Interviewer: The target is a DUF4376 domain-containing protein from Pseudomonadaceae: MNQFIFVETMQALDEPAIRARFPNTMFPTPIEAHHVDELGIVPLVEDELPALQPGEMLSEGDVRLEAGRAVRGWVVNPPSADFWPGQIASRRYDVEVAGIEVGGLHVTTDDRSKTLIAGAAIEAMLDSDYVLRWKSQSGFIDLSASQVIAVASAVRAHVQGCFDREDELLGTLAAGTFEPSMLEEGWPVTA

The starting design is a 63-residue minibinder: SDELEELIERQRRVFAELQATDEDDDERNAELKRELRALMKEVIERDPDNEAPREMFELFLGV

Folding the sequences together gives this model.
């Protein structure tokens, strides 16, 4: 990875290119800076890496000359248009499936649990004597039809709150007022 | 009627099977979730006077 700059033209050269340009000169292997300094050739090094903010991307910047060397700078590019909407959606999903507490009961809210809860709620609405045997974090419990409906209503409110917050954050992004710290705030409470 | 009762019974069987299926059996869980959702939709359509089950189904599973 020995790269050099021909100062007169700012042309980048590797060792083969140096040997080709000066075919009547016997260079050692490897070519070092002191072997070529009288030829107007300096080593090329990369500048210190800049600190990046979330989603920022790095590309090569301009080359500048310093005493005895050339330094390749860096350009920090802004995040792609998809980056923050993706982060917001990912955070919304994490909160959505993280579970909730309903009257001291931990209720899982992953997709399987939501499907089962929805099915149980429909049954409970059709049959007031329905009893659900539910696997909770602490074991199986029995829920009456009214308790099943209350749990389902709480899960529904949680999911709605997650999507409401996502929509709010997308609005701040479009308005130019979004701050990354907002991803850690304003979500429905999980358990 | 007899058609609604049959749908409810099928829903109960699929529900019980999904609840009993190993959570790590991704393919079987996906199959049972799909079947249960289809049955819930049919049950909801046969009880048009109750908006609450429809709202719950659409918000939970239709997003």
């Amino acid at each position: 990875m020995n790269q050099f700059i021909f100062v007169e033209t700012m042309q980048a050269l590797d060792e083969p290119a140096i040997r080709a340009r000066f075919p009547n000169t016997m260079f050692p292997t490897p070519i070092e800076a002191h072997h070529v300094d009288e030829l107007g050739i300096v080593p090329l090094v990369e500048d210190e890496l800049p600190a990046l903010q979330p989603g920022e991307m790095l590309s090569e910047g301009d080359v500048r000359l310093e005493a005895g060397r050339a330094v390749r700078g860096w350009v920090v590019n802004p995040p792609s248009a998809d980056f923050w909407p993706g982060q917001i959606a990912s955070r919304r999903y994490d909160v959505e499936v993280a579970g909730i507490e309903v009257g001291g009961l931990h209720v899982t809210t992953d997709d399987r649990s939501k499907t089962l809860i929805a099915g149980a709620a429909i049954e409970a609405m059709l049959d007031s004597d329905y009893v659900l045997r539910w696997k909770s974090q602490s074991g199986f419990i029995d829920l009456s039809a009214s308790q099943v409906i209350a749990v389902a209503s709480a899960v529904r409110a949680h999911v709605q709150g997650c999507f409401d917050r996502e929509d709010e954050l997308l609005g701040t992004l479009a308005a130019g007022t979004f701050e990354p710290s907002m991803l850690e705030e304003g979500w429905p409470v999980t358990a | 009627s007899d058609e609604l009762e049959e749908l409810i019974e099928r829903q109960r069987r699929v529900f019980a099977e999904l609840q009993a299926t190993d959570e790590d059996d991704d393919e079987r869980n996906a199959e049972l979730k799909r079947e249960l959702r289809a049955l819930m939709k049919e049950v909801i359509e046969r009880d048009p006077d109750n908006e609450a089950p429809r709202e719950m189904f659409e918000l939970f599973l239709g997003v």

How does it sit?

Designer: Its first two helices lie along the target helix running from Arg112 to Leu126, and its third also reaches a second target helix around Arg156. Every residue I number above 100 is the target's; the rest are the binder's. All structures and binding effects here are computed predictions, not measurements.

Interviewer: What does Q19D/A20R/F60M do?

Designer: It is expected to hurt badly. Gln19 originally hydrogen-bonds to the Arg133 backbone, Ala20 grazes Arg112, and Phe60 nestles between both target helices. The mutant has no reliable pose, and no single mutation can be blamed.

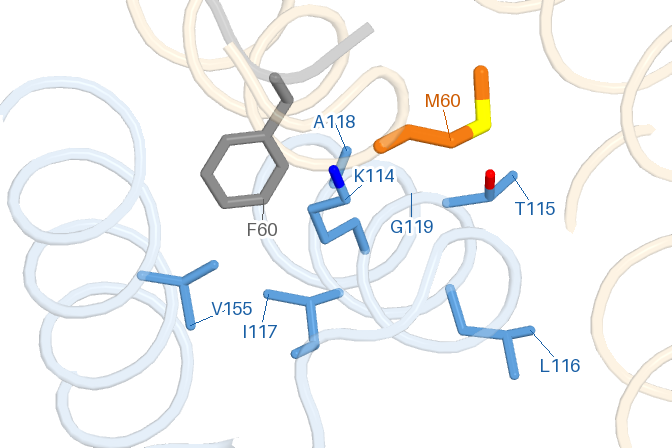
F60M overlaid on the earlier pose near Lys114, Ala118 and Val155, with the old side chain gray, the new orange and target residues blue. Each close-up shows one of several predicted models, with close polar atoms joined by dashes; a bond that most other predictions lack is treated as absent in the text.

Interviewer: And R12Y?

Designer: This mutant is predicted to bind far more weakly. Arg12, on helix 1, forms a salt bridge with Glu123. Tyrosine cannot supply that positive charge, which may be why the binder no longer docks convincingly.

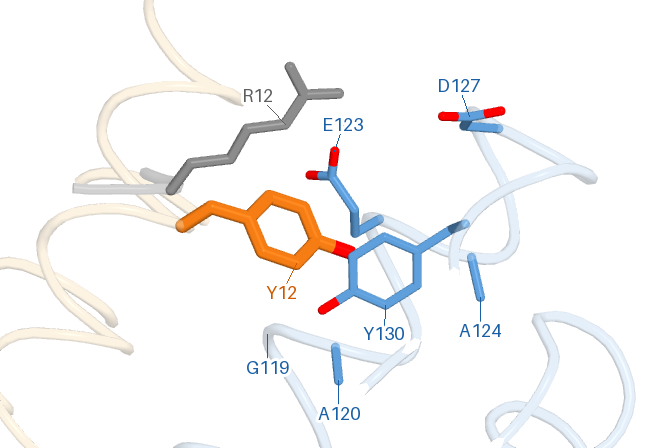
R12Y overlaid near the target's Glu123, Asp127 and Tyr130.

Interviewer: How about Q11I/F15Y/L59M?

Designer: It is predicted to be strongly deleterious. Gln11 hydrogen-bonds to the Gly119 backbone, Phe15 rests against Leu116, Ala120 and Leu132, and Leu59 meets Arg156 and Gln160. Isoleucine's side chain cannot make glutamine's bond, but the mutant's placement is too uncertain to establish a cause.

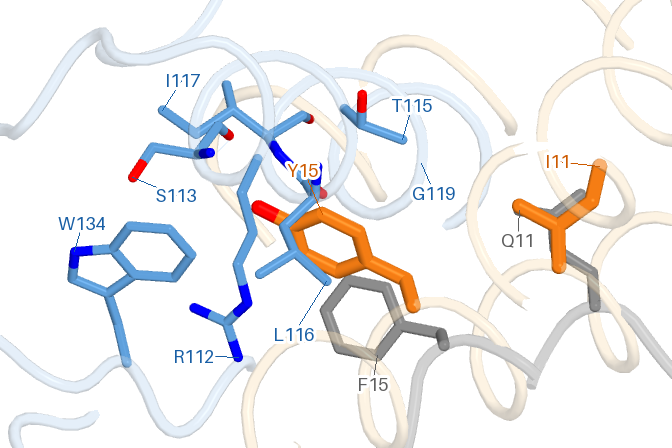
Q11I/F15Y overlaid near the target's Leu116 and Gly119.

Interviewer: What happens with L36I?

Designer: It is expected to reduce affinity sharply. Leu36, on helix 2, leans on Thr115, and the mutant finds no dependable position. Branching nearer the backbone might disturb the fit or the helix, though that contact hardly explains so large an effect.

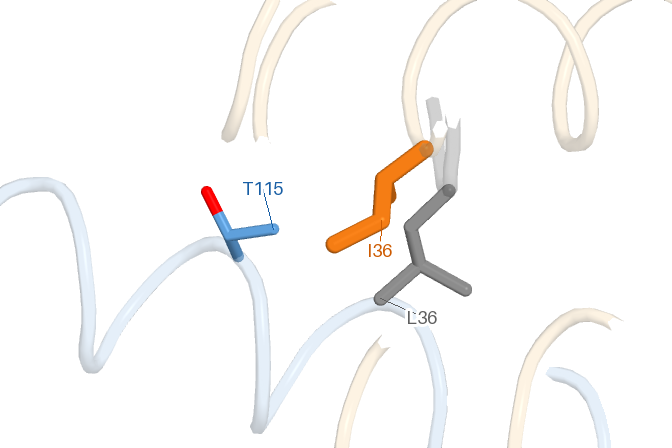
L36I beside the target's Thr115.

Interviewer: And Q11S/A20N/I44L?

Designer: Much weaker binding is predicted, with no trustworthy pose. Serine may be too short to reach Gly119, and leucine may fit Ile122 less well than Ile44 does, but neither effect is separable from the change at Ala20.

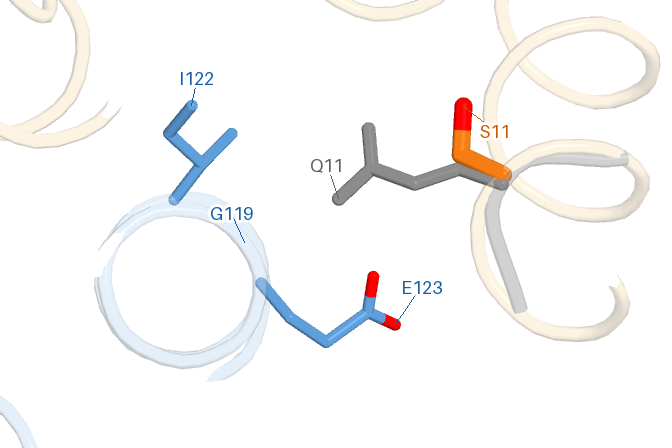
Q11S overlaid near the target's Gly119, Ile122 and Glu123.

Interviewer: What about Q19E?

Designer: It is expected to hurt greatly, leaving the binder's placement unresolved. Glutamate keeps roughly the shape of Gln19 but replaces the amide facing the Arg133 backbone with a negative charge. I infer that this spot dislikes the charge, which also fits the mutant containing Q19D.

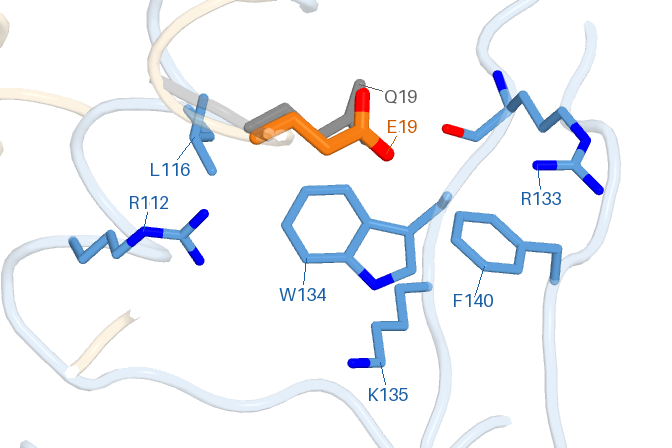
Q19E overlaid near the target's Arg112 and Arg133.

Interviewer: What does P53M do?

Designer: It is predicted to bind far more tightly and becomes the running best. Pro53, on helix 3, touches only Met125, whereas methionine spans Ile122, Met125 and Leu126. The longer, flexible side chain probably covers this hydrophobic patch better. Leu59 also picks up Val159.

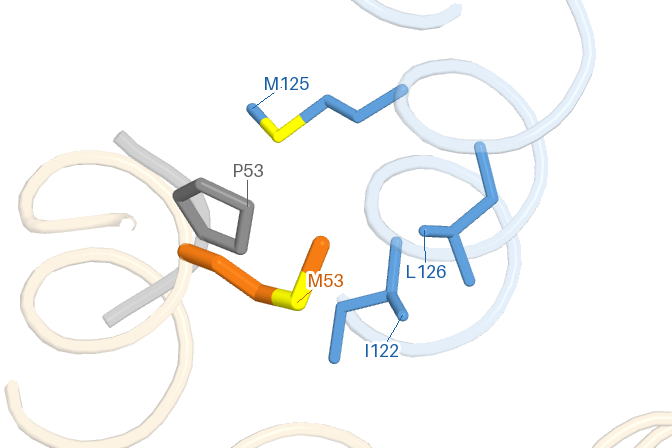
P53M beside the target's Ile122, Met125 and Leu126.

Interviewer: On that background, R12L/E55A?

Designer: The pair is expected to reduce affinity severely, and no clear pose emerges. Glu55 only brushes Arg156, while Arg12 pairs with Glu123. Given R12Y, losing that salt bridge is the likelier cause.

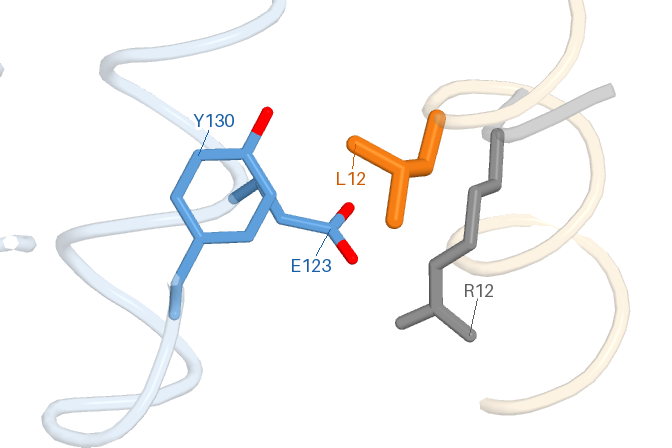
R12L overlaid near the target's Glu123 and Tyr130.

Interviewer: And F15H/K33M?

Designer: This is predicted to be beneficial, and both mutations join the running best. His15 gives up phenylalanine's packing against Ala120 and Leu132 but hydrogen-bonds to the Leu116 backbone. On helix 2, Lys33 meets only Thr115, while Met33 also reaches Asp111 and Arg112. The new bond, the broader packing or both could be responsible.

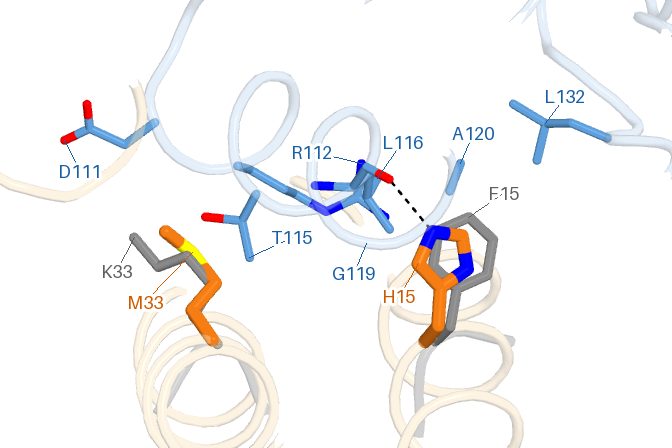
F15H/K33M beside the target's Asp111, Arg112, Thr115 and Leu116.

Interviewer: How does E55Y/F60I fare?

Designer: It is predicted to be neutral, so the running best stands. Glu55 by now forms a salt bridge with Arg156, which tyrosine trades for packing and a backbone hydrogen bond. Ile60 keeps Val155 and Arg156 but exchanges Ile117 and Ala118 for Lys114 and Ala152. These trades may roughly cancel.

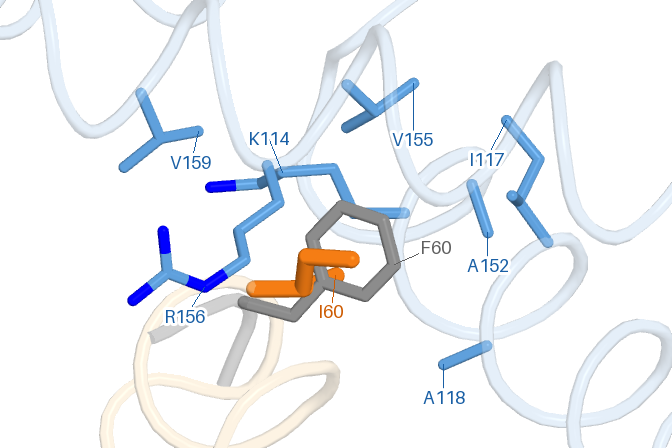
F60I among the target's Lys114, Ala152, Val155 and Arg156.

Interviewer: What about L59G?

Designer: Predicted affinity hardly moves, and the mutation is not kept. Leu59 lies against Arg156, Val159 and Gln160, while glycine just skims Val159. The Glu55 salt bridge goes too, but Phe57 gains Ala118 and Ala121, and the Met56 backbone bonds to Arg156. Helix 3 may compensate by settling differently.

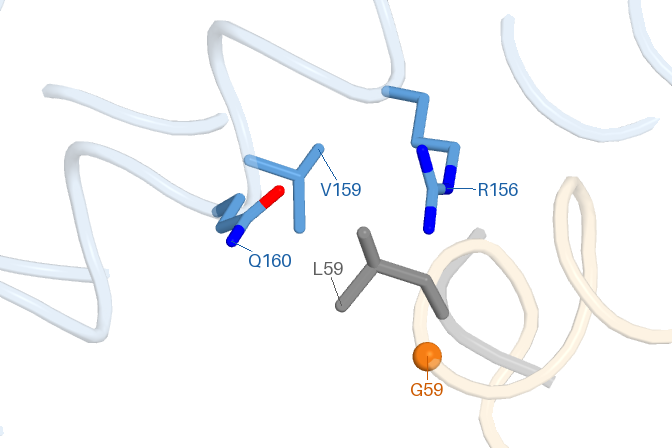
L59G beside the target's Arg156, Val159 and Gln160.

Interviewer: And F60W/L61Q?

Designer: It is expected neither to help nor to hurt, and is left behind. Tryptophan retains Ala118 and Val155, adds Lys114, and loses Ile117 and Arg156. Gln61 abandons leucine's contacts with Thr115 and Ala118. This end of helix 3 seems tolerant.

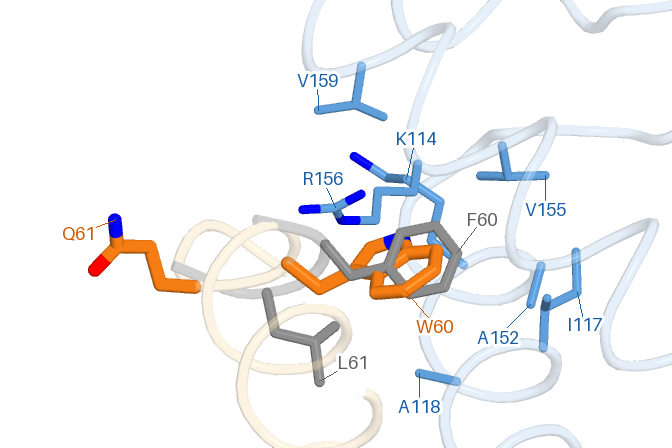
F60W/L61Q near the target's Lys114, Ala118 and Val155.

Interviewer: What does Q19A/D47V/V63L do?

Designer: It is expected to enhance affinity, and all three mutations carry forward. Loop residue Asp47 scarcely reaches Leu126, whereas valine sits against it, plausibly extending the hydrophobic cover. Ala19 loses the bond to Arg133, which thus looks dispensable, but keeps its backbone bond to Arg112. Position 63 makes no lasting contact either way. The credit cannot be assigned to one mutation.

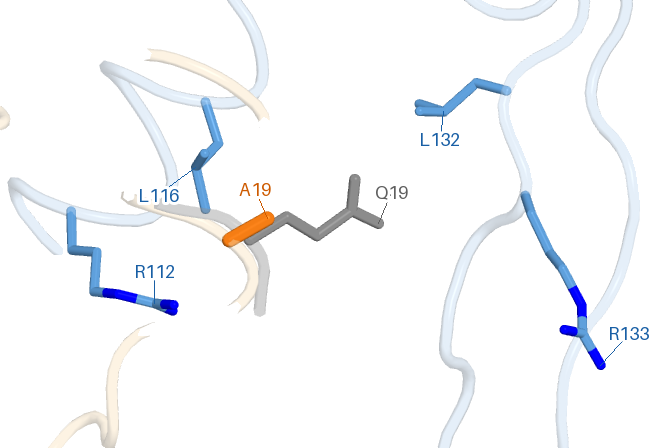
Q19A near the target's Arg112, Leu116 and Arg133.

Interviewer: How about I8P/I44L/M56I?

Designer: This mutant is predicted to bind more weakly than the running best. Position 8 loses Leu126, position 44 loses Ile122, and position 56 loses Ala152, Ser153 and its backbone bond to Arg156. Proline may also distort helix 1. Any of these could contribute.

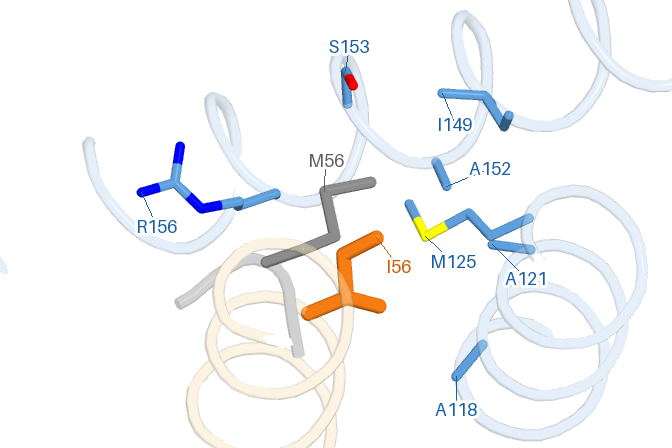
M56I near the target's Met125, Ala152, Ser153 and Arg156.

Interviewer: And E23M/L36R/R37A?

Designer: It is predicted to be highly deleterious. Met23 cannot keep the loop's salt bridge with Arg112. Arg36 retains Thr115 and adds Gly119, while Ala37 loses only a marginal touch on Thr115. Meanwhile His15 loses its Leu116 bond and Gly119 contact, and Ile8 leaves Leu126, so the bulky arginine may be displacing helix 1.

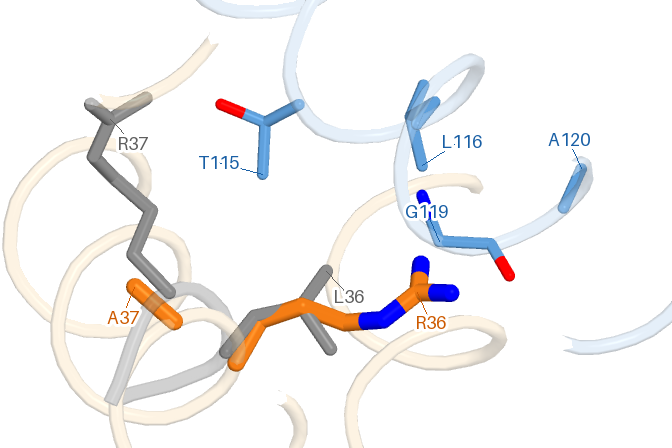
L36R/R37A near the target's Thr115, Leu116 and Gly119.

Interviewer: Which design is best overall?

Designer: The one carrying F15H/Q19A/K33M/D47V/P53M/V63L, predicted to bind far more tightly than the start, with a confidently modelled interface: SDELEELIERQRRVHAELAATDEDDDERNAELMRELRALMKEVIERVPDNEAMREMFELFLGL

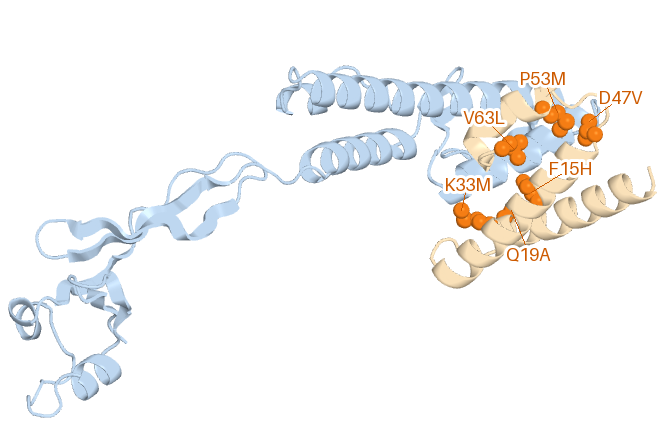
The final complex, with the target pale blue, the binder pale orange and side chains that differ from the start as orange spheres.

Interviewer: What does this target want from a binder?

Designer: The predictions favor hydrophobic cover over Ile122, Met125 and Leu126, most clearly from methionine at 53, with Met40, Ile44, Val47 and Phe57 around it. They favor complementary charges on either side: Arg12 for Glu123 and, less certainly, Glu23 for Arg112. Between those, the best design offers the target backbone hydrogen bonds from Gln11 and His15, and places nonpolar Met33 and Leu36 against Thr115. Toward the second target helix, position 60 appears to accept several sizeable hydrophobic side chains, and 59 and 61 are forgiving.

The predictions argue against removing the charge at 12, an acid at 19, or isoleucine at 36. Proline at 8, arginine at 36, and replacing Gln11, Ile44 or Met56 are also suspect, though that evidence comes only from combined mutations.